Recognition of a Leptospira DUF1877 family protein by a helical minibinder

The surface that the binder covered on its target, a DUF1877 family protein from Leptospira, was built largely from loops. It offered exposed backbone, several aromatic side chains and the end of the chain, together with glutamates from nearby helices.

The target sequence was: MQTPFNIYFHPNELEGTAYIEFLPGNYLGKCWNENSIFLDENTFSIFEDVFEEIIESYDHYAFQELSESKFDVLLQSLGIRLEEIRNDSLFSKSGKTLSLPEKELIQKEIQSNKEGAIEVLERFTLWIQELKKQNIALSILGI

The starting minibinder, which met this surface with its first two helices, had 93 residues: MTKDEVREEAKIIRRETAKEFEEEDYSKSRKRRLRRALSLIGDELLDEPELLDQLDEDDLAEFAEILADYDERHGSLDGLDFEEALEEFIESR

All structures and binding effects described here were inferred by computation, and none was observed in an experiment. Each step made one mutation in the best design so far.

The first step was R35I, in the second helix. Binder Arg35 had formed salt bridges with target Glu41 and Glu48, hydrogen-bonded to His60, and lain against His60, Tyr61 and Ile143. Compared with the starting design, the variant showed a loss of predicted affinity and was set aside. It could not be placed reliably on the target. A short, branched side chain probably lacked the reach and charge to serve this acidic, aromatic patch.

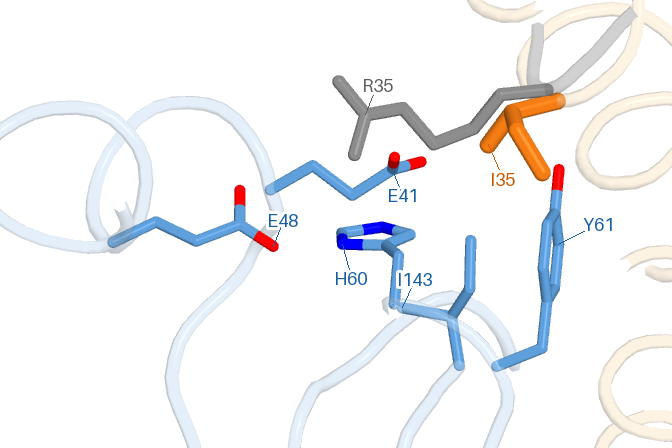
R35I is laid onto the earlier design's pose, with the old side chain gray, the new one orange, and target Glu41, Glu48, His60 and Tyr61 blue. Throughout, dashed lines are the polar contacts of just the one model drawn; the description keeps to bonds found in a majority of the models.

Next came K11W, in the first helix. Binder Lys11 had hydrogen-bonded to the backbone of target Tyr19 and Gly142 while resting against Cys31, Trp32 and Phe63. When tryptophan was introduced, predicted binding declined, and lysine stayed. No dependable arrangement emerged. The bulky ring presumably could not imitate a slender chain passing between nonpolar groups to reach the backbone.

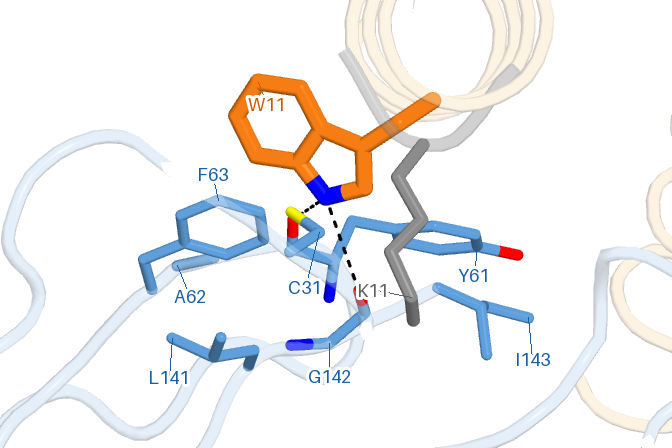
K11W is shown with target Cys31, Phe63 and Gly142.

E8Q removed the charge of binder Glu8, which had touched target Lys30 and Cys31 and bonded to the latter's backbone. The binder's modelled hold was essentially unchanged, and the mutation was not kept. Glutamine preserved those contacts and added hydrogen bonds to target Tyr27 and the Gly29 backbone, while packing shifted elsewhere. The added bonds may only have repaid the cost of displacing water.

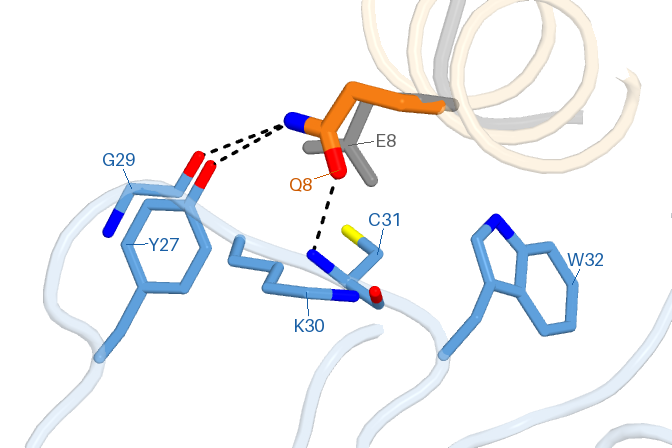
E8Q is shown with target Tyr27, Gly29, Lys30 and Cys31.

K28E reversed the charge of binder Lys28, which had bonded to the backbone of target Thr97 and paired with Glu102. The prediction was of no real effect on binding, so lysine remained. The new glutamate sat near the like charge of Glu102 without evident penalty, suggesting that the original pairing was worth little.

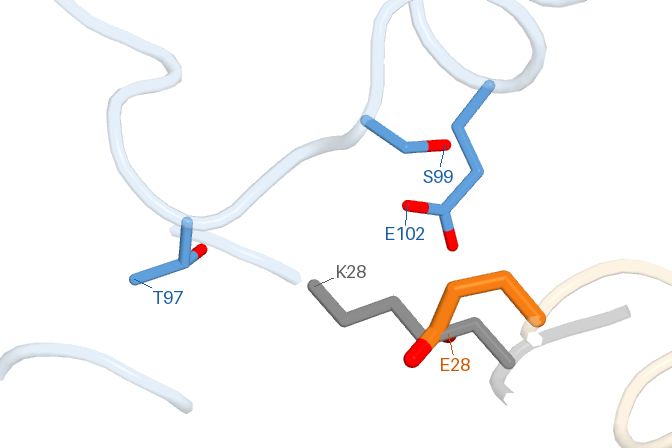
K28E is shown with target Thr97, Ser99 and Glu102.

The next change, R15L, replaced a binder arginine that had leaned on target Tyr61 and Phe63. The computed outcome was no appreciable change in binding, and it was not adopted. Leucine still touched Tyr61, and binder Ile12 now met Phe63, although binder Arg35 lost its bridge to target Glu48. The redistributed nonpolar contact apparently sufficed.

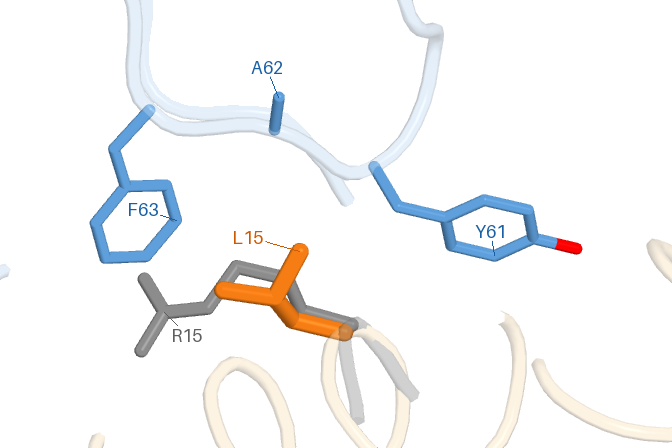
R15L is shown with target Tyr61, Ala62 and Phe63.

L38M altered binder Leu38, which had met target Tyr61 from the second helix. Against the best design so far, the methionine variant lost predicted affinity and was dropped. Its position on the target was uncertain, so the contacts offered no explanation.

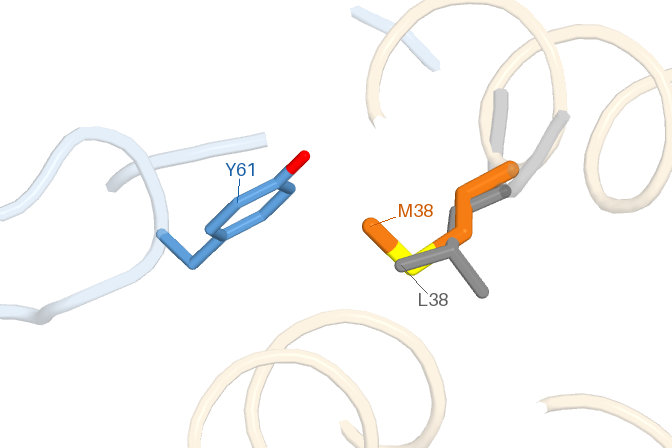
L38M is shown with target Tyr61.

E22A removed a binder glutamate that had lain near the like charge of target Asp59. When alanine was introduced, predicted binding held steady, and the starting design stood. Alanine made no lasting contact, while binder Arg14 gained contact with target Ile143, and binder Asp43 with target Gly16 and Ala18. Any repulsion relieved had probably been weak.

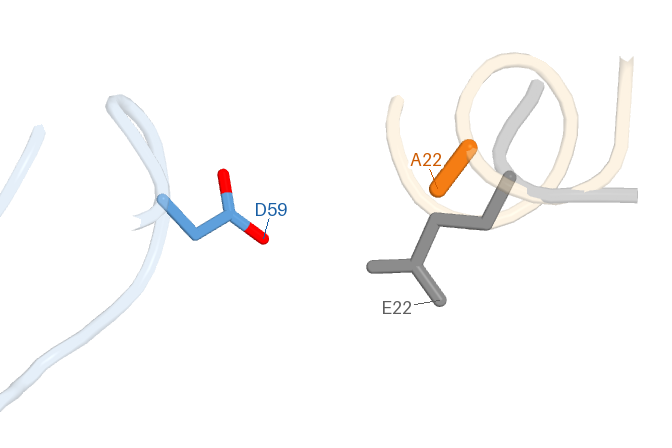
E22A is shown with target Asp59.

R7M replaced binder Arg7, which had bonded to the backbone of target Pro11 and rested on Thr17 and Trp32. With methionine, the modelled hold loosened, and arginine was retained. The complex had no well-defined geometry. Methionine offered length but no hydrogen bond donor, so the missing link to the backbone was a plausible cause.

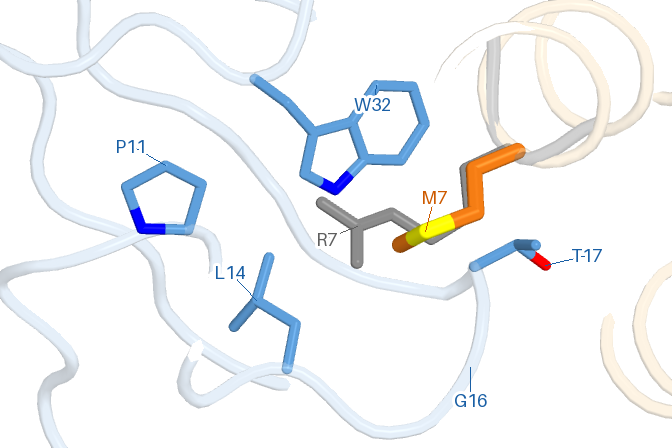
R7M is shown with target Pro11, Thr17 and Trp32.

K28D returned to the binder lysine that engaged target Thr97 and Glu102. It was predicted to leave binding much as it was, and was not carried forward. Aspartate only grazed target Ser99. As with glutamate, the lysine's contacts appeared dispensable.

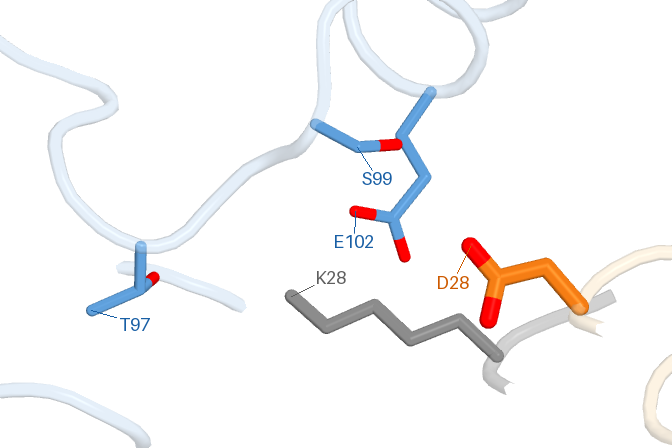
K28D is shown with target Thr97, Ser99 and Glu102.

A10E put a larger, charged side chain in place of binder Ala10, which had sat against target Thr17. The result was a decline in computed binding, and alanine stayed. No trustworthy placement was found. There may have been too little room beside the threonine to fit and hydrate a carboxylate.

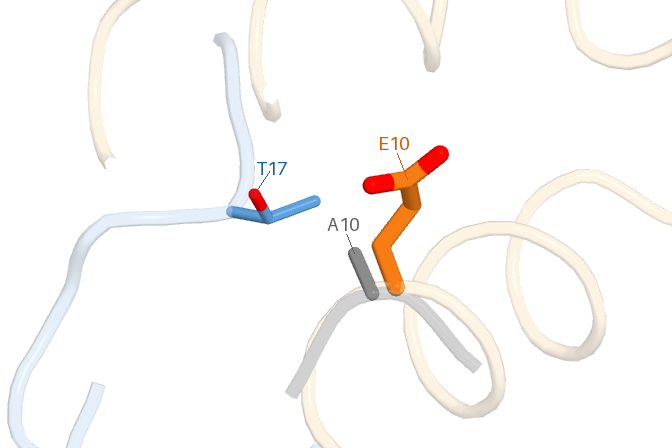
A10E is shown with target Thr17.

R32T exchanged binder Arg32, a salt-bridge partner of target Glu102. Relative to the best design so far, predicted affinity was about the same, and the mutation was left out. Threonine had no persistent partner, and binder Arg35 lost its salt bridges and its hydrogen bond to target His60. This suggested that Arg35 mattered for its packing at least as much as for its polar bonds.

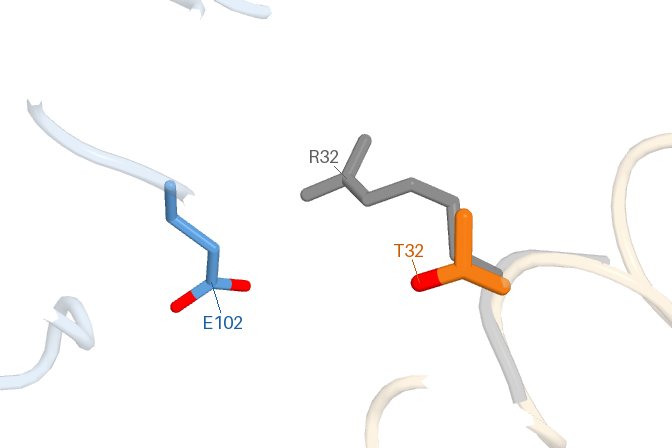
R32T is shown with target Glu102.

K11F revisited the binder lysine that reached past target Cys31, Trp32 and Phe63 to the backbone of Tyr19 and Gly142. When phenylalanine took its place, predicted binding weakened, and the variant was discarded. Its docking was unresolved. As with tryptophan, a ring seemed a poor substitute for the amino group, despite the aromatic surroundings.

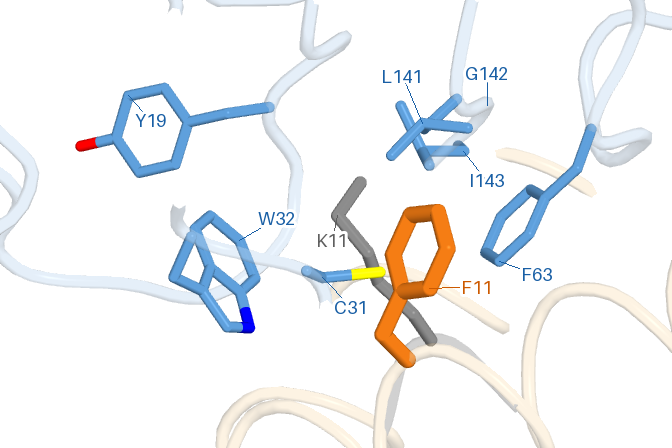
K11F is laid onto the earlier design's pose, beside target Tyr19, Trp32, Phe63 and Gly142.

R15M placed methionine where binder Arg15 had lain on target Tyr61 and Phe63. The predicted grip slackened, and the starting design again stood. The model gave no clear binding mode. Since leucine had been tolerated, loss of charge alone was an unlikely cause, and side-chain shape may have mattered.

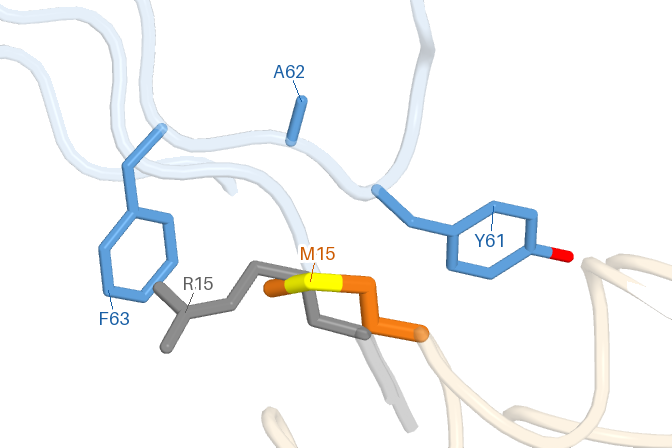
R15M is shown with target Tyr61, Ala62 and Phe63.

E8D shortened by one methylene group the binder glutamate that contacted target Lys30 and Cys31. The prediction was of greatly enhanced binding, and this variant became the best design so far. Aspartate traded those contacts for a hydrogen bond to target Trp32, against which binder Asp4 now also settled. Binder Arg7 exchanged its backbone bond to target Pro11 for one to Gly16, and binder Arg14 met target Ile143. Meanwhile binder Lys28 lost its salt bridge, and binder Leu38 left target Tyr61. The shorter side chain probably allowed a better seating around Trp32 than either glutamate or glutamine had.

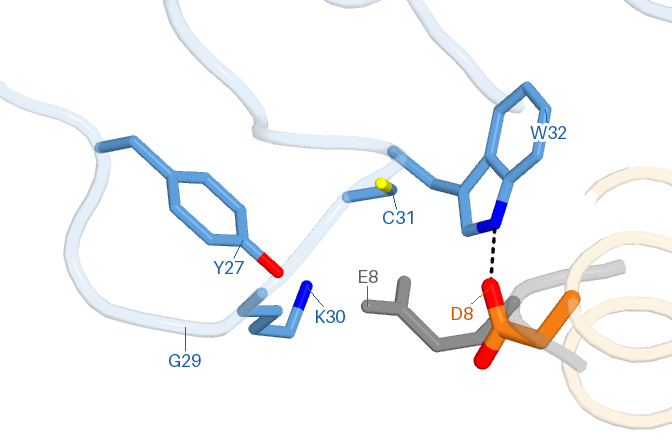
E8D is shown with target Lys30, Cys31 and Trp32.

R7Q was made in this new design, where binder Arg7 bonded to the backbone of target Leu14 and Gly16 and lay against Leu14, Thr17 and Trp32. The outcome was a steep decline in predicted binding, and arginine was kept. The variant could not be positioned with confidence. Like methionine, glutamine presumably could not reproduce arginine's combination of reach and hydrogen bond donors.

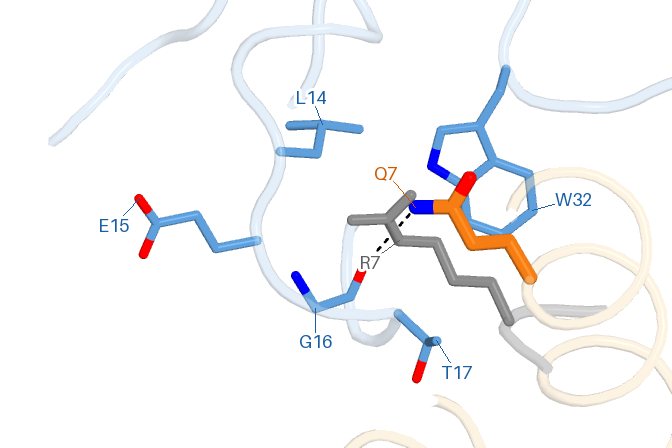
R7Q is shown with target Leu14, Gly16, Thr17 and Trp32.

R35A cut back the binder arginine that paired with target Glu41 and Glu48, bonded to His60 and covered His60 and Tyr61. Compared with the best design so far, the variant showed a large loss of predicted affinity and was rejected. No reliable complex was obtained. Alanine could supply neither the packing nor the charge, in keeping with the isoleucine result.

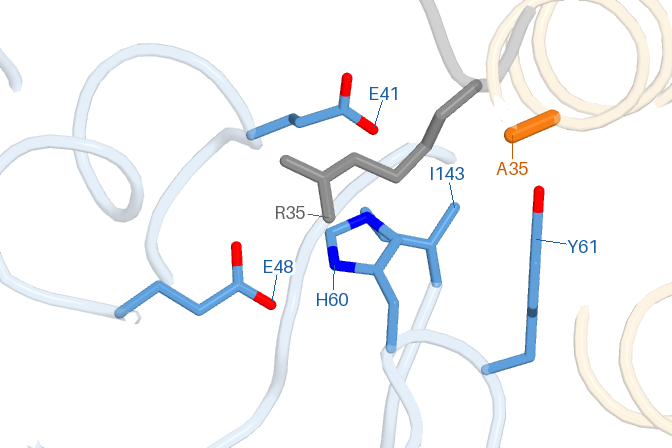
R35A is shown with target Glu41, Glu48, His60 and Tyr61.

D4N neutralized binder Asp4, which rested on target Trp32. When asparagine was introduced, predicted binding improved, and the mutation was carried forward alongside E8D. Asparagine touched the same tryptophan, so the contacts did not explain the gain. A neutral amide may have been easier than a carboxylate to hold against the ring and near binder Asp8.

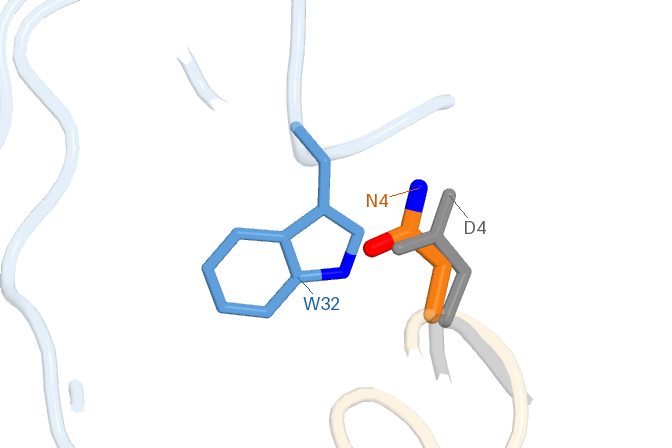
D4N is shown with target Trp32.

R15F replaced binder Arg15, which by now both touched target Tyr61 and bonded to its backbone. With phenylalanine, the modelled hold loosened sharply, and arginine remained. The ring lay against target Tyr61 and Ala62, but the hydrogen bond was gone. That bond may have mattered in this seating, or the rigid ring may have fitted poorly where leucine had earlier been accepted.

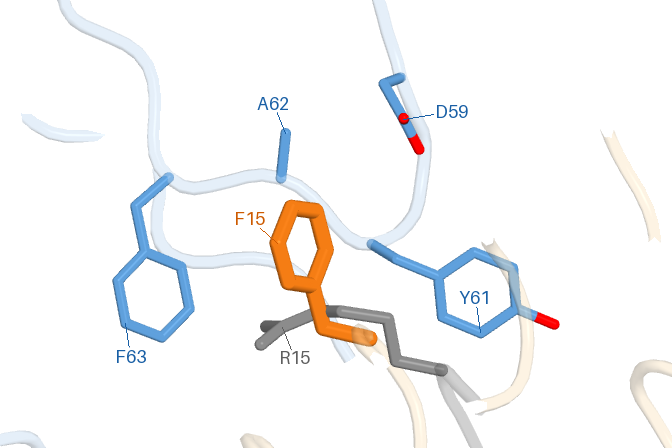
R15F is shown with target Tyr61, Ala62 and Phe63.

S29E lengthened binder Ser29, a second-helix residue with no regular contact on the target. It was predicted to enhance binding and was kept. Glutamate reached target Pro101 and plausibly extended the interface, though its greater preference for helices could also have helped.

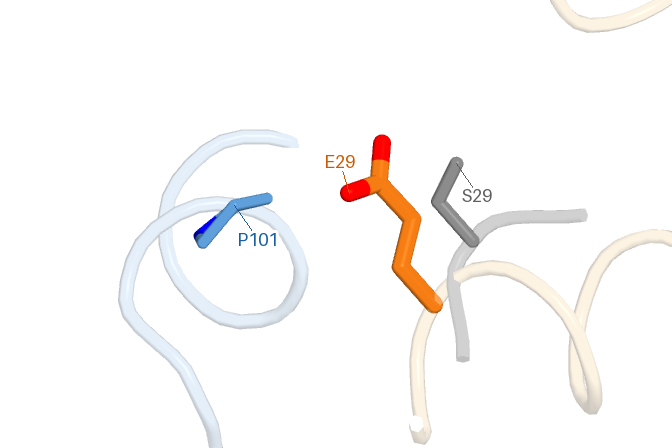
S29E is shown with target Pro101.

The best design overall carried D4N, E8D and S29E, and was predicted to bind far better than the starting one. Its sequence was: MTKNEVRDEAKIIRRETAKEFEEEDYSKERKRRLRRALSLIGDELLDEPELLDQLDEDDLAEFAEILADYDERHGSLDGLDFEEALEEFIESR

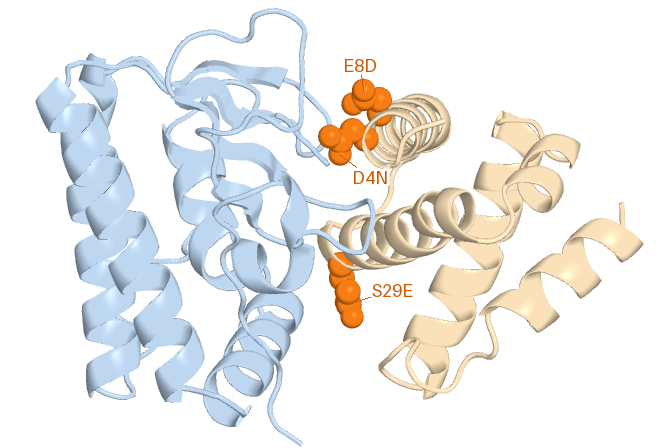
The whole final complex is shown with the target pale blue, the binder pale orange, and the side chains changed by D4N, E8D and S29E as orange spheres.

Taken together, the predictions favored a binder anchored by long, basic side chains: Arg7 on the backbone of target Leu14 and Gly16, Lys11 on the backbone of Tyr19 and Gly142, and Arg35 across His60 and Tyr61 beside Glu41 and Glu48. Around target Trp32 they favored short polar residues, with aspartate at binder position 8 and asparagine at position 4, and beside target Pro101 they favored glutamate at position 29. Binder Arg14, Asp43 and Leu46 also gathered around target Thr17, but their importance went untested.

The changes to avoid, by these predictions, were aromatic rings at binder positions 11 and 15, shorter neutral residues at 7 and 35, glutamate in place of the small Ala10, and, at least in the starting design, methionine at 15 or 38. Charges at positions 22, 28 and 32 could each be altered with little computed effect. The target appeared to reward side chains of suitable length and hydrogen-bonding character more than the simple matching of opposite charges.